Mutating an antibody Fv against a bacterial DUF5615 domain-containing protein

The target was a bacterial DUF5615 domain-containing protein: MRILLDACVPRGLRRSLAGHDVSTAREMGWNKLPDDLLLGNVSYTFDVLVTVDKSMPFQQRLSSRPFGVILLRARTNRLADLLPLVPALLRALGEIKPGEVREVKA

The starting Fv, its heavy chain (HC) and light chain (LC) each numbered sequentially, was: VH: QVQLVQSGAEVKKPGASVKVSCKAFGYTSTDYNIHWVRQAPGQGLEWVGWIKISNGVTKYAQKFQGRVTMTRDTSISTAYMELSRLRSDDTAVYYCARHDLRTIAQYLDVWGQGTMVTVSS VL: DIQMTQSPSSVSASVGDRVTIACRASQDVFGFLNWYQQRPGKAPQLLIYAADKLQSGVPSRFSGSGSGTDFTLTINSLQPEDFATYYCQQSVDNPWTFGGGTKLEIK

Computed backbone of the complex, before any changes:
């Protein structure tokens, strides 16, 4: 699966996603794009977007998009608080469909 | 060297359908998209849509939604665009072009030779 | 959709001339701006990507510049093979839209 980690997701999370093709928004040069342009670029290149951004109205903006979105929800967005979510994140990656938004929370 | 070879010219009547093929040579990975771009006689380039070769996911320009279908057959490295309910203003050269997903750059680096579709009564 | 406006729509020039072609986007494209060359009867070919980077095999007489919404293609010392139509394209948002083209004709 081709996975994009949003700019606010700690880069260290990549190590927990072995077996997937993982890129970051920063290494793609997309870290400064407004959300609507970021989502347009994800459409072309990735299967799943992993984000921590709770403020997006995901379902209506995302239902017609050709990729899935996983929202990680933890106490903080620090790596140490996201790592406990990895087992559920890996299960969600195995199930996620285009146009679907899925929350993974502690 | 990568090459895209398209099917031959078509003449159609209004209301008919056309299916254009685009075969990739010299490249066996499925880590690319095929974009379809058309050009009416004497006019500029107009994006029709794209297909992700790895999984068959598509996106179409709004004006073609409901009339266009893009498919692919990875066993023969071929993408297809089918346009239905043809009108005279669909007369154009239809190009396929590759968007290579193995690079971070966002461009169309390899183009097919084009397929002329003429719609006339 | 992001609108791309090219100017001029056509230009006449002689071999050896310097020509500039302008491209304006309706909103910031964050440097995701490509230039294509289309010779008569042929498919477009990628010339410049990411605003200012030359595709492999493109002569150094071609250059791109600009940022935000305003971009320029420059051809120094025109050669006979450079008489073609040039298109800009943004690749920051779906759909990837093209400018209207600039036809470069021999004077």
């Amino acid at each position: 699966m081709r996975i994009l980690l949003d700019a606010c997701v700690p880069r260290g999370l990549r190590r927990s996603l072995a077996g997937h093709d993982v890129s970051t928004a920063r290494e793609m040069g997309w870290n400064k794009l407004p959300d609507d342009l970021l989502l347009g670029n994800v459409s072309y290149t990735f299967d799943v977007l992993v984000t921590v951004d709770k403020s997006m109205p995901f379902q209506q903006r995302l239902s017609s998009r050709p990729f899935g979105v996983i929202l990680l929800r933890a106490r903080t967005n620090r790596l140490a608080d996201l790592l406990p979510l990895v087992p559920a994140l890996l299960r969600a990656l195995g199930e996620i469909k285009p146009g679907e938004v899925r929350e993974v929370k502690a | 060297q990568v090459q895209l070879v398209q099917s031959g010219a078509e003449v159609k009547k209004p209301g008919a359908s056309v299916k254009v093929s685009c075969k990739a040579f010299g490249y066996t990975s499925t880590d690319y998209n095929i974009h379809w771009v058309r050009q009416a006689p004497g006019q500029g380039l107009e994006w029709v849509g794209w297909i992700k070769i790895s999984n068959g996911v598509t996106k179409y320009a709004q004006k073609f939604q409901g009339r266009v279908t893009m498919t692919r057959d990875t066993s023969i490295s071929t993408a297809y665009m089918e346009l239905s309910r043809l009108r005279s203003d669909d007369t154009a050269v239809y190009y396929c072009a590759r968007h290579d997903l193995r690079t971070i750059a966002q461009y169309l680096d390899v183009w097919g030779q084009g397929t002329m579709v003429t719609v006339s009564s | 959709d992001i609108q791309m406006t090219q100017s001029p729509s056509s230009v006449s020039a002689s071999v050896g001339d310097r020509v500039t072609i302008a491209c304006r986007a309706s909103q910031d494209v964050f440097g995701f701006l490509n230039w294509y060359q289309q010779r008569p009867g042929k498919a477009p070919q990628l010339l410049i990507y990411a605003a200012d980077k030359l595709q492999s095999g493109v002569p150094s007489r071609f250059s791109g510049s600009g940022s935000g919404t305003d971009f320029t293609l420059t051809i120094n010392s025109l050669q006979p093979e450079d008489f073609a139509t040039y298109y800009c394209q943004q690749s920051v948002d779906n759909p990837w839209t093209f400018g209207g083209g600039t036809k470069l004709e021999i004077k």

Whatever we say about binding is a prediction from a modeled interface, with structures and outcomes alike computed rather than measured.

The first step paired HC K52F with LC F30Y. Predicted affinity for the target was greatly reduced. HC Lys52 had made a salt bridge to target Asp47 and a hydrogen bond to the Phe46 backbone, neither possible for a phenylalanine side chain. That may explain the drop, but the variant had no reliable modeled placement. The starting design remained the incumbent, our best so far.

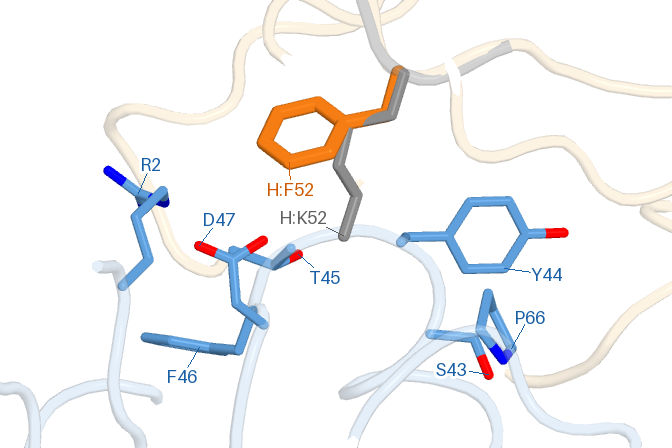
HC K52F laid onto the earlier pose, with the old side chain gray, the new one orange, and target residues including Phe46 and Asp47 blue. Throughout, dashed lines are the polar contacts of just the one model drawn; the description keeps to bonds found in a majority of the models.

After LC V92H and N94L in step two, the binder was expected to bind far more loosely. LC Val92 had rested against target Leu33 and Leu37, while LC Asn94 hydrogen-bonded to target Tyr44. A bulkier, more polar histidine may suit those leucines poorly, though the complex was too uncertain to tell. Neither mutation was kept.

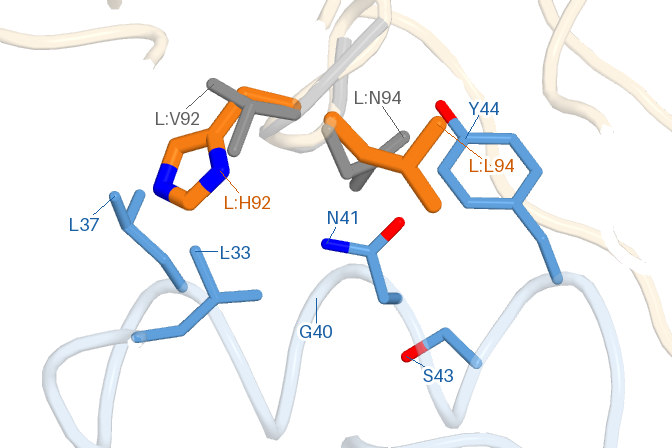
LC V92H and N94L laid onto the earlier pose, with target Leu33, Leu37 and Tyr44.

Step three combined HC K52I with LC S91E and D93M, and computed affinity seemed much lower than the incumbent's. Isoleucine could not pair with target Asp47. LC Ser91 had only grazed target Asn41, and LC Asp93 had leaned on target Leu37. With no dependable structure, we could not apportion the loss, and all three were dropped.

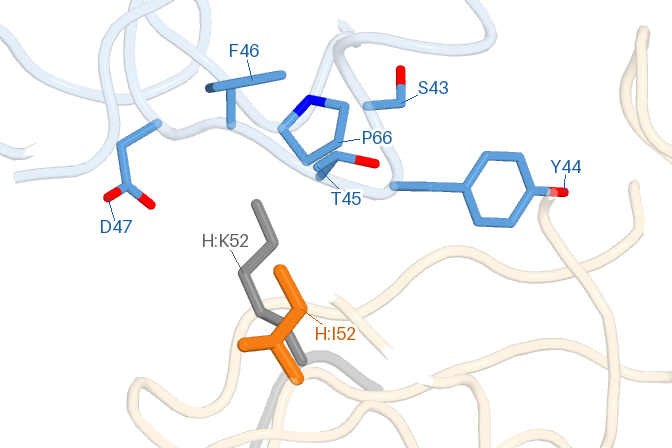
HC K52I laid onto the earlier pose, with target Phe46 and Asp47.

With HC H99Y and LC F30L in step four, modeled affinity fell sharply, and the incumbent stood. HC His99 had touched target Tyr44, and LC Phe30 had covered target Leu33, Pro34 and Leu37. Leucine may cover that hydrophobic patch less fully than a ring, but the new contacts could not be established.

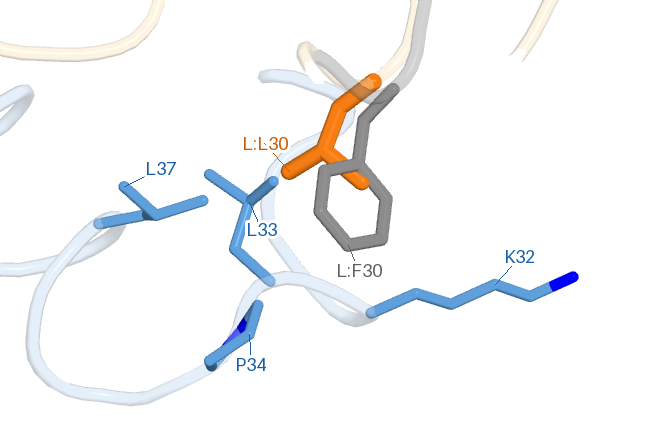
LC F30L laid onto the earlier pose, with target Leu33, Pro34 and Leu37.

After LC F32S and N94M in step five, the binder was predicted to bind tighter, and it became the incumbent. LC Ser32 gave up the contact with target Trp30. LC Met94 lost the hydrogen bond to target Tyr44 but lay against that ring and Pro66, a plausible fit for a flexible, nonpolar side chain.

The binder also shifted. HC Lys59 gained a hydrogen bond to the target's Ser64 backbone, HC Leu101 lost its bond to target Arg2, and HC Leu101 and Gln106 replaced HC His35 and Trp50 against target Tyr44. We could not credit either mutation alone.

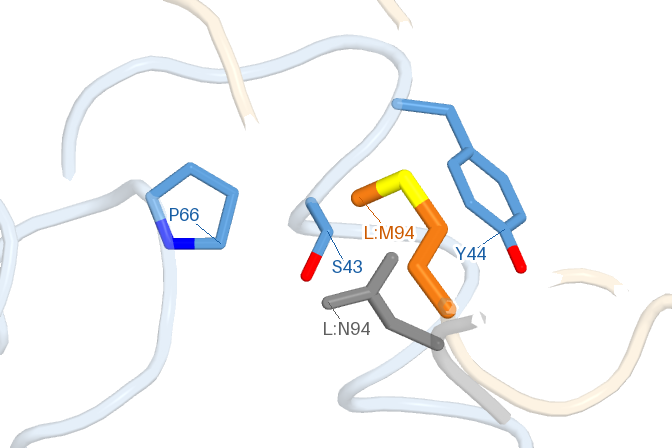
LC N94M with target Tyr44 and Pro66, the old binder laid onto the new pose.

Step six brought HC K52R and LC S32F, and predicted affinity appeared higher than the incumbent's. HC Arg52 retained the salt bridge to target Asp47 and the bond to the Phe46 backbone, lost one to Ser43, and settled against Thr45 and Phe46. Its broad charged end may have offered enough to offset the like charge of target Arg2 nearby. The restored LC Phe32 met target Gly29 and Trp30, so either mutation could have helped.

As the binder moved again, HC Trp50 regained target Tyr44 and HC Leu101 its backbone bond to target Arg2, while HC Asn55 and Lys59 lost their bonds to target Asp47 and Ser64. The new incumbent was the start plus HC K52R and LC N94M.

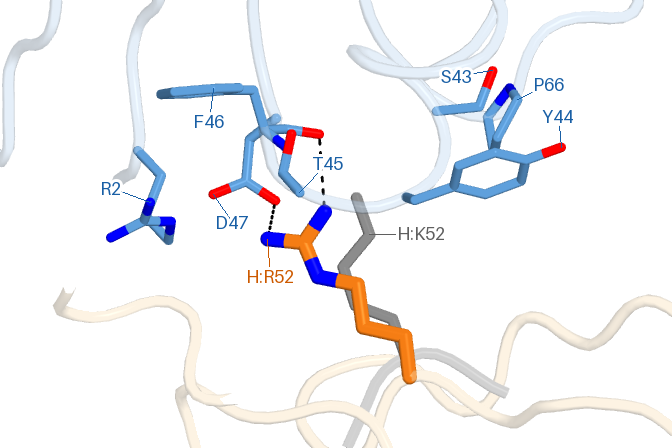
HC K52R with target Arg2, Thr45, Phe46 and Asp47.

Following LC F30W and M94F in step seven, computed affinity was much reduced, so neither was retained. LC Trp30 reached target Lys32, Leu33 and Pro34 but no longer Leu37, while LC Phe94 stayed on target Tyr44. The larger side chains may have seated the binder less well, since HC Arg52 also stopped packing against target Phe46.

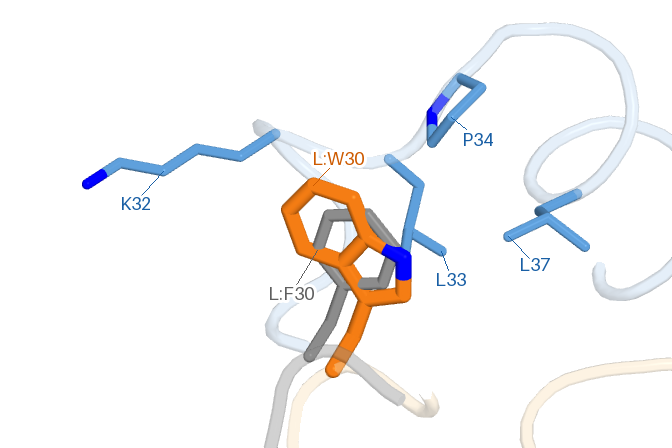
LC F30W with target Lys32, Leu33, Pro34 and Leu37.

After HC R52M and K59S in step eight, the binder was expected to hold far more loosely, and the pair was discarded. No trustworthy placement emerged. Still, methionine has no charge to offer target Asp47, and serine was probably too short to replace HC Lys59, which by then hydrogen-bonded to target Tyr44.

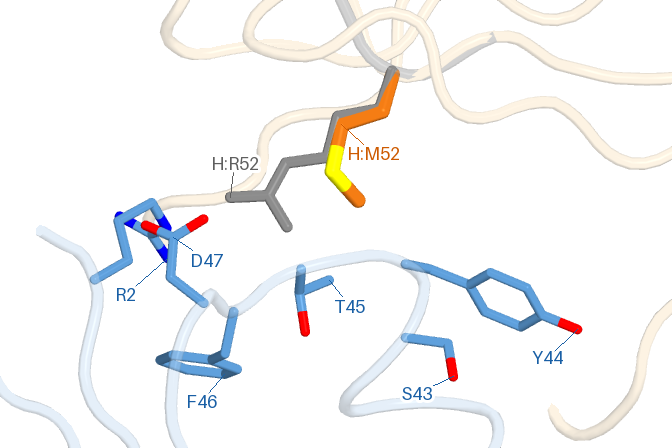
HC R52M laid onto the earlier pose, with target Phe46 and Asp47.

Step nine tried HC I104T with LC M94V, and modeled affinity seemed about the same as the incumbent's. HC Thr104 kept isoleucine's contact with target Met28 and added Glu27, while LC Val94 sat against target Tyr44 as methionine had. The smaller side chains were apparently tolerated together, but the incumbent stayed.

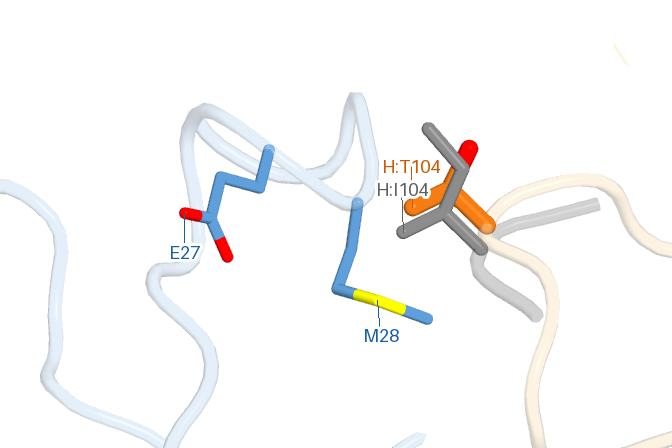
HC I104T with target Glu27 and Met28.

With HC I53P and LC M94L in step ten, predicted affinity dropped steeply, and both were set aside. HC Ile53 had no lasting target contact, but proline might distort the loop carrying HC Arg52. Branched leucine might also fit target Tyr44 differently from methionine. The model was too uncertain to decide.

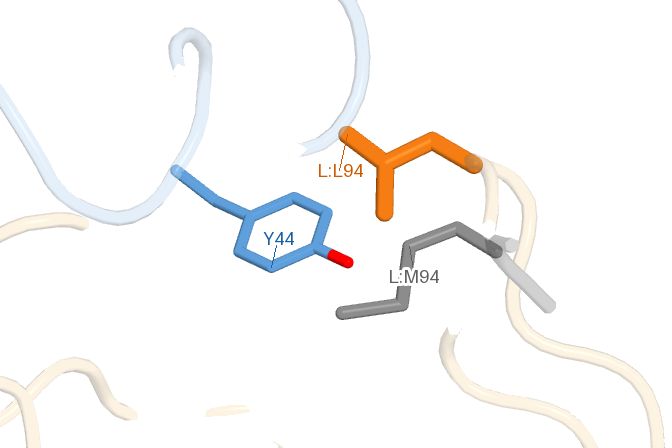
LC M94L with target Tyr44.

After HC Q106N and LC V92F in step eleven, the binder was predicted to bind much more weakly, leaving the incumbent in place. HC Gln106 had only brushed the target. LC Val92 had touched target Leu33 and bonded through its backbone to Asn41. A bulky ring could crowd that close approach, though no reliable structure confirmed it.

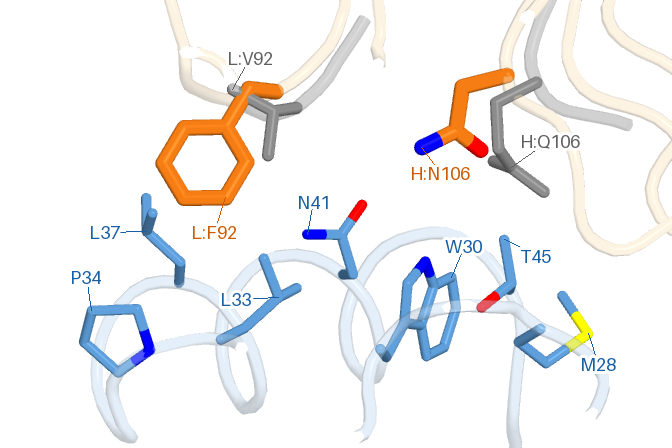
LC V92F and HC Q106N laid onto the earlier pose, with target Trp30, Leu33 and Asn41.

Step twelve joined HC N33F and T58S with LC M94L, and computed affinity looked far lower than the incumbent's. HC Phe33 touched target Thr45 but lacked asparagine's hydrogen bond to the Tyr44 backbone. HC Arg52 lost its links to target Phe46 and Asp47, perhaps displaced by the ring. HC position 58 still made no steady contact, and LC Leu94 remained on target Tyr44. None was kept.

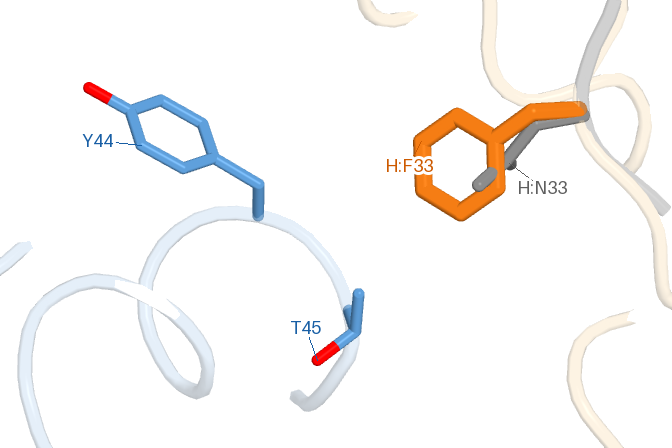
HC N33F with target Tyr44 and Thr45, the old binder laid onto the new pose.

Following HC V57D, H99W and I104T in step thirteen, predicted affinity improved, and all three entered the incumbent. Where HC His99 had merely skimmed target Thr45, tryptophan lay against both Tyr44 and Thr45. HC Thr104 again added target Glu27, while HC Asp57 largely let go of target Pro66. Elsewhere, HC Arg52 gained a hydrogen bond to the target's Thr45 backbone, and HC Gln106 one to target Trp30. The larger ring plausibly filled spare room, but its contribution was not isolated.

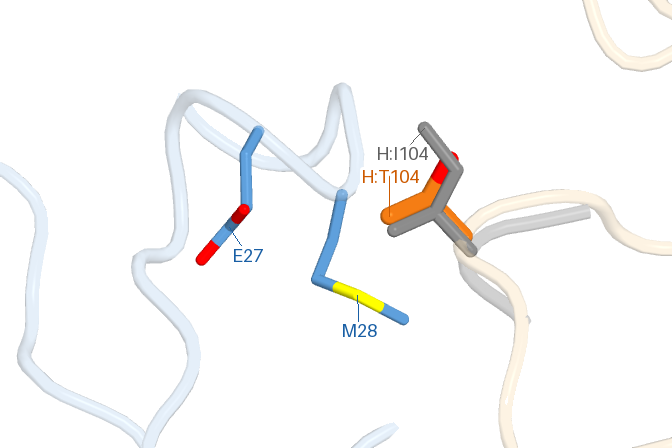
HC I104T with target Glu27 and Met28.

After LC F30L and V92P in step fourteen, binding was expected to be far looser, and neither survived. Proline lacks an amide hydrogen and constrains the backbone, which could disrupt the bond LC Val92 had made to target Asn41. The ring covering target Leu33, Pro34 and Leu37 was gone too. The variant could not be placed with confidence.

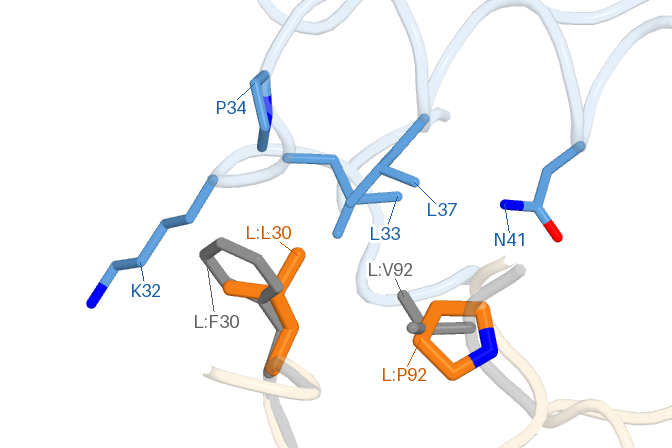
LC F30L and V92P laid onto the earlier pose, with target Leu33, Pro34, Leu37 and Asn41.

Step fifteen paired HC Q106N with LC S91H, and modeled affinity appeared much lower than the incumbent's. HC Gln106 had hydrogen-bonded to target Trp30 and Asn41, whereas asparagine, one carbon shorter, scarcely reached Trp30. LC His91 made only glancing contacts, and HC Arg52 lost its hold on target Thr45. Reach may have mattered here, and the incumbent stood.

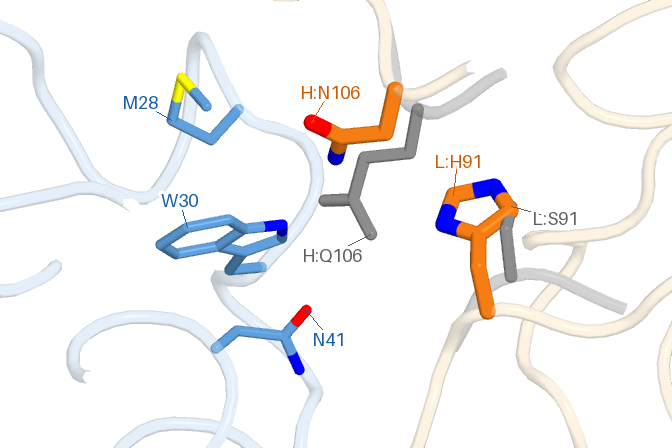
HC Q106N and LC S91H with target Met28, Trp30 and Asn41.

With HC N33S and LC D93L and M94Q in step sixteen, computed affinity was greatly reduced, and the set was dropped. Serine may have been too short for HC Asn33's bond to the target's Tyr44 backbone, and glutamine too polar to replace LC Met94 against that ring. LC Asp93 had touched target Leu37, but no dependable model showed what leucine did there.

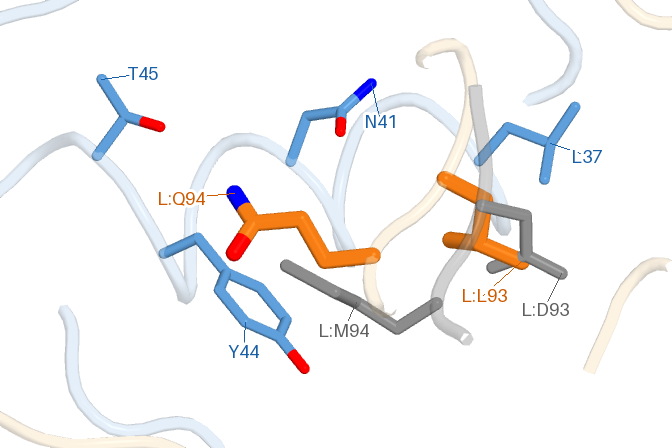
LC D93L and M94Q with target Leu37, Asn41 and Tyr44.

After HC L101E and LC S91T and V92Y in step seventeen, the binder was predicted to bind far more loosely, so the incumbent remained. Glutamate might seem a partner for target Arg2, but HC Leu101 had bonded to it through the backbone while resting on target Thr45. LC position 91 gained a branch and 92 again received a ring, both near target Asn41. Without a reliable placement, the cause stayed open.

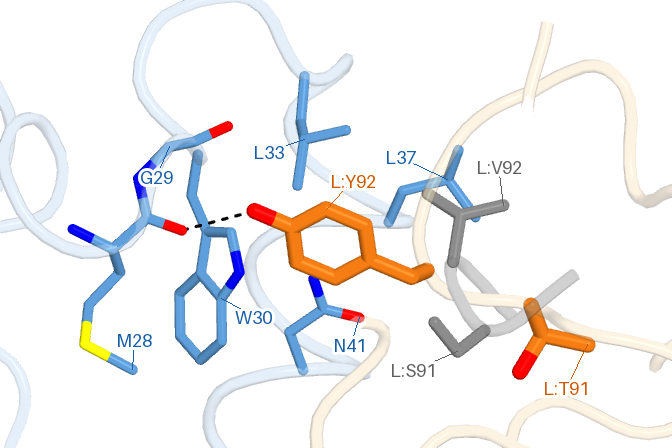
LC V92Y and S91T with target Leu33, Leu37 and Asn41.

Step eighteen combined HC W99Q with LC F30Y, and predicted affinity seemed lower than the incumbent's. LC Tyr30 preserved phenylalanine's contacts, but HC Gln99 lost target Tyr44 and hardly met Thr45, and HC Arg52 lost its bond to that threonine's backbone. This pointed toward the missing tryptophan without proving it. Neither mutation was adopted.

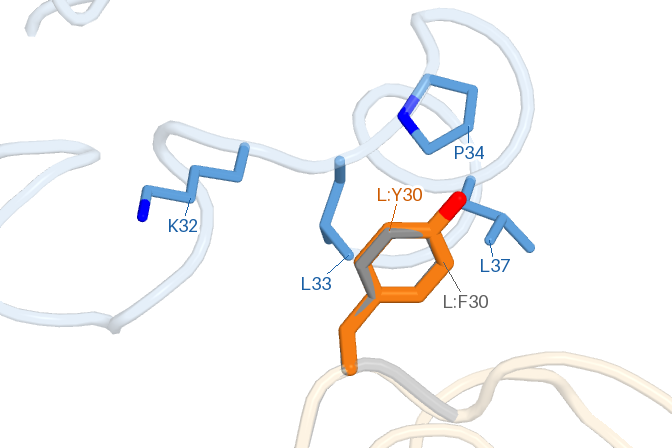
LC F30Y with target Leu33, Pro34 and Leu37.

The best design overall came from step thirteen and carried HC K52R, V57D, H99W and I104T with LC N94M. It had a confidently modeled interface and was predicted to bind far better than the start. Its sequence was: VH: QVQLVQSGAEVKKPGASVKVSCKAFGYTSTDYNIHWVRQAPGQGLEWVGWIRISNGDTKYAQKFQGRVTMTRDTSISTAYMELSRLRSDDTAVYYCARWDLRTTAQYLDVWGQGTMVTVSS VL: DIQMTQSPSSVSASVGDRVTIACRASQDVFGFLNWYQQRPGKAPQLLIYAADKLQSGVPSRFSGSGSGTDFTLTINSLQPEDFATYYCQQSVDMPWTFGGGTKLEIK

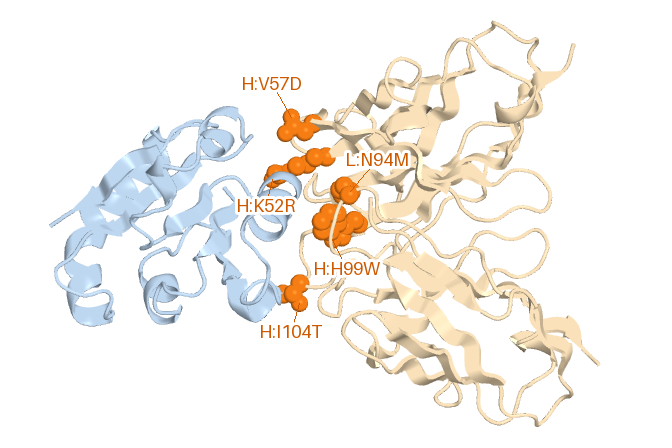
The final complex, with the target pale blue, the binder pale orange, and side chains that differ from the start as orange spheres.

So what did this target want? Mutations always came in groups, so our lessons for single positions are inferences. Along target Tyr44 to Asp47, the predictions favored a positive residue at HC 52, with arginine in the best design, and a hydrogen-bonding asparagine at HC 33. Around target Tyr44 they favored tryptophans at HC 50 and 99 and methionine at LC 94, where valine also seemed tolerable.

Elsewhere they favored phenylalanine at LC 30 over target Leu33, Pro34 and Leu37, and LC Phe32 and the long, polar HC Gln106 at target Trp30. HC Leu101 and a compact LC Val92 supplied backbone bonds to target Arg2 and Asn41. The things to avoid, as far as the predictions went, were an uncharged HC 52, rings or proline at LC 92, a shortened HC 106, and replacing HC Asn33 or LC Phe30.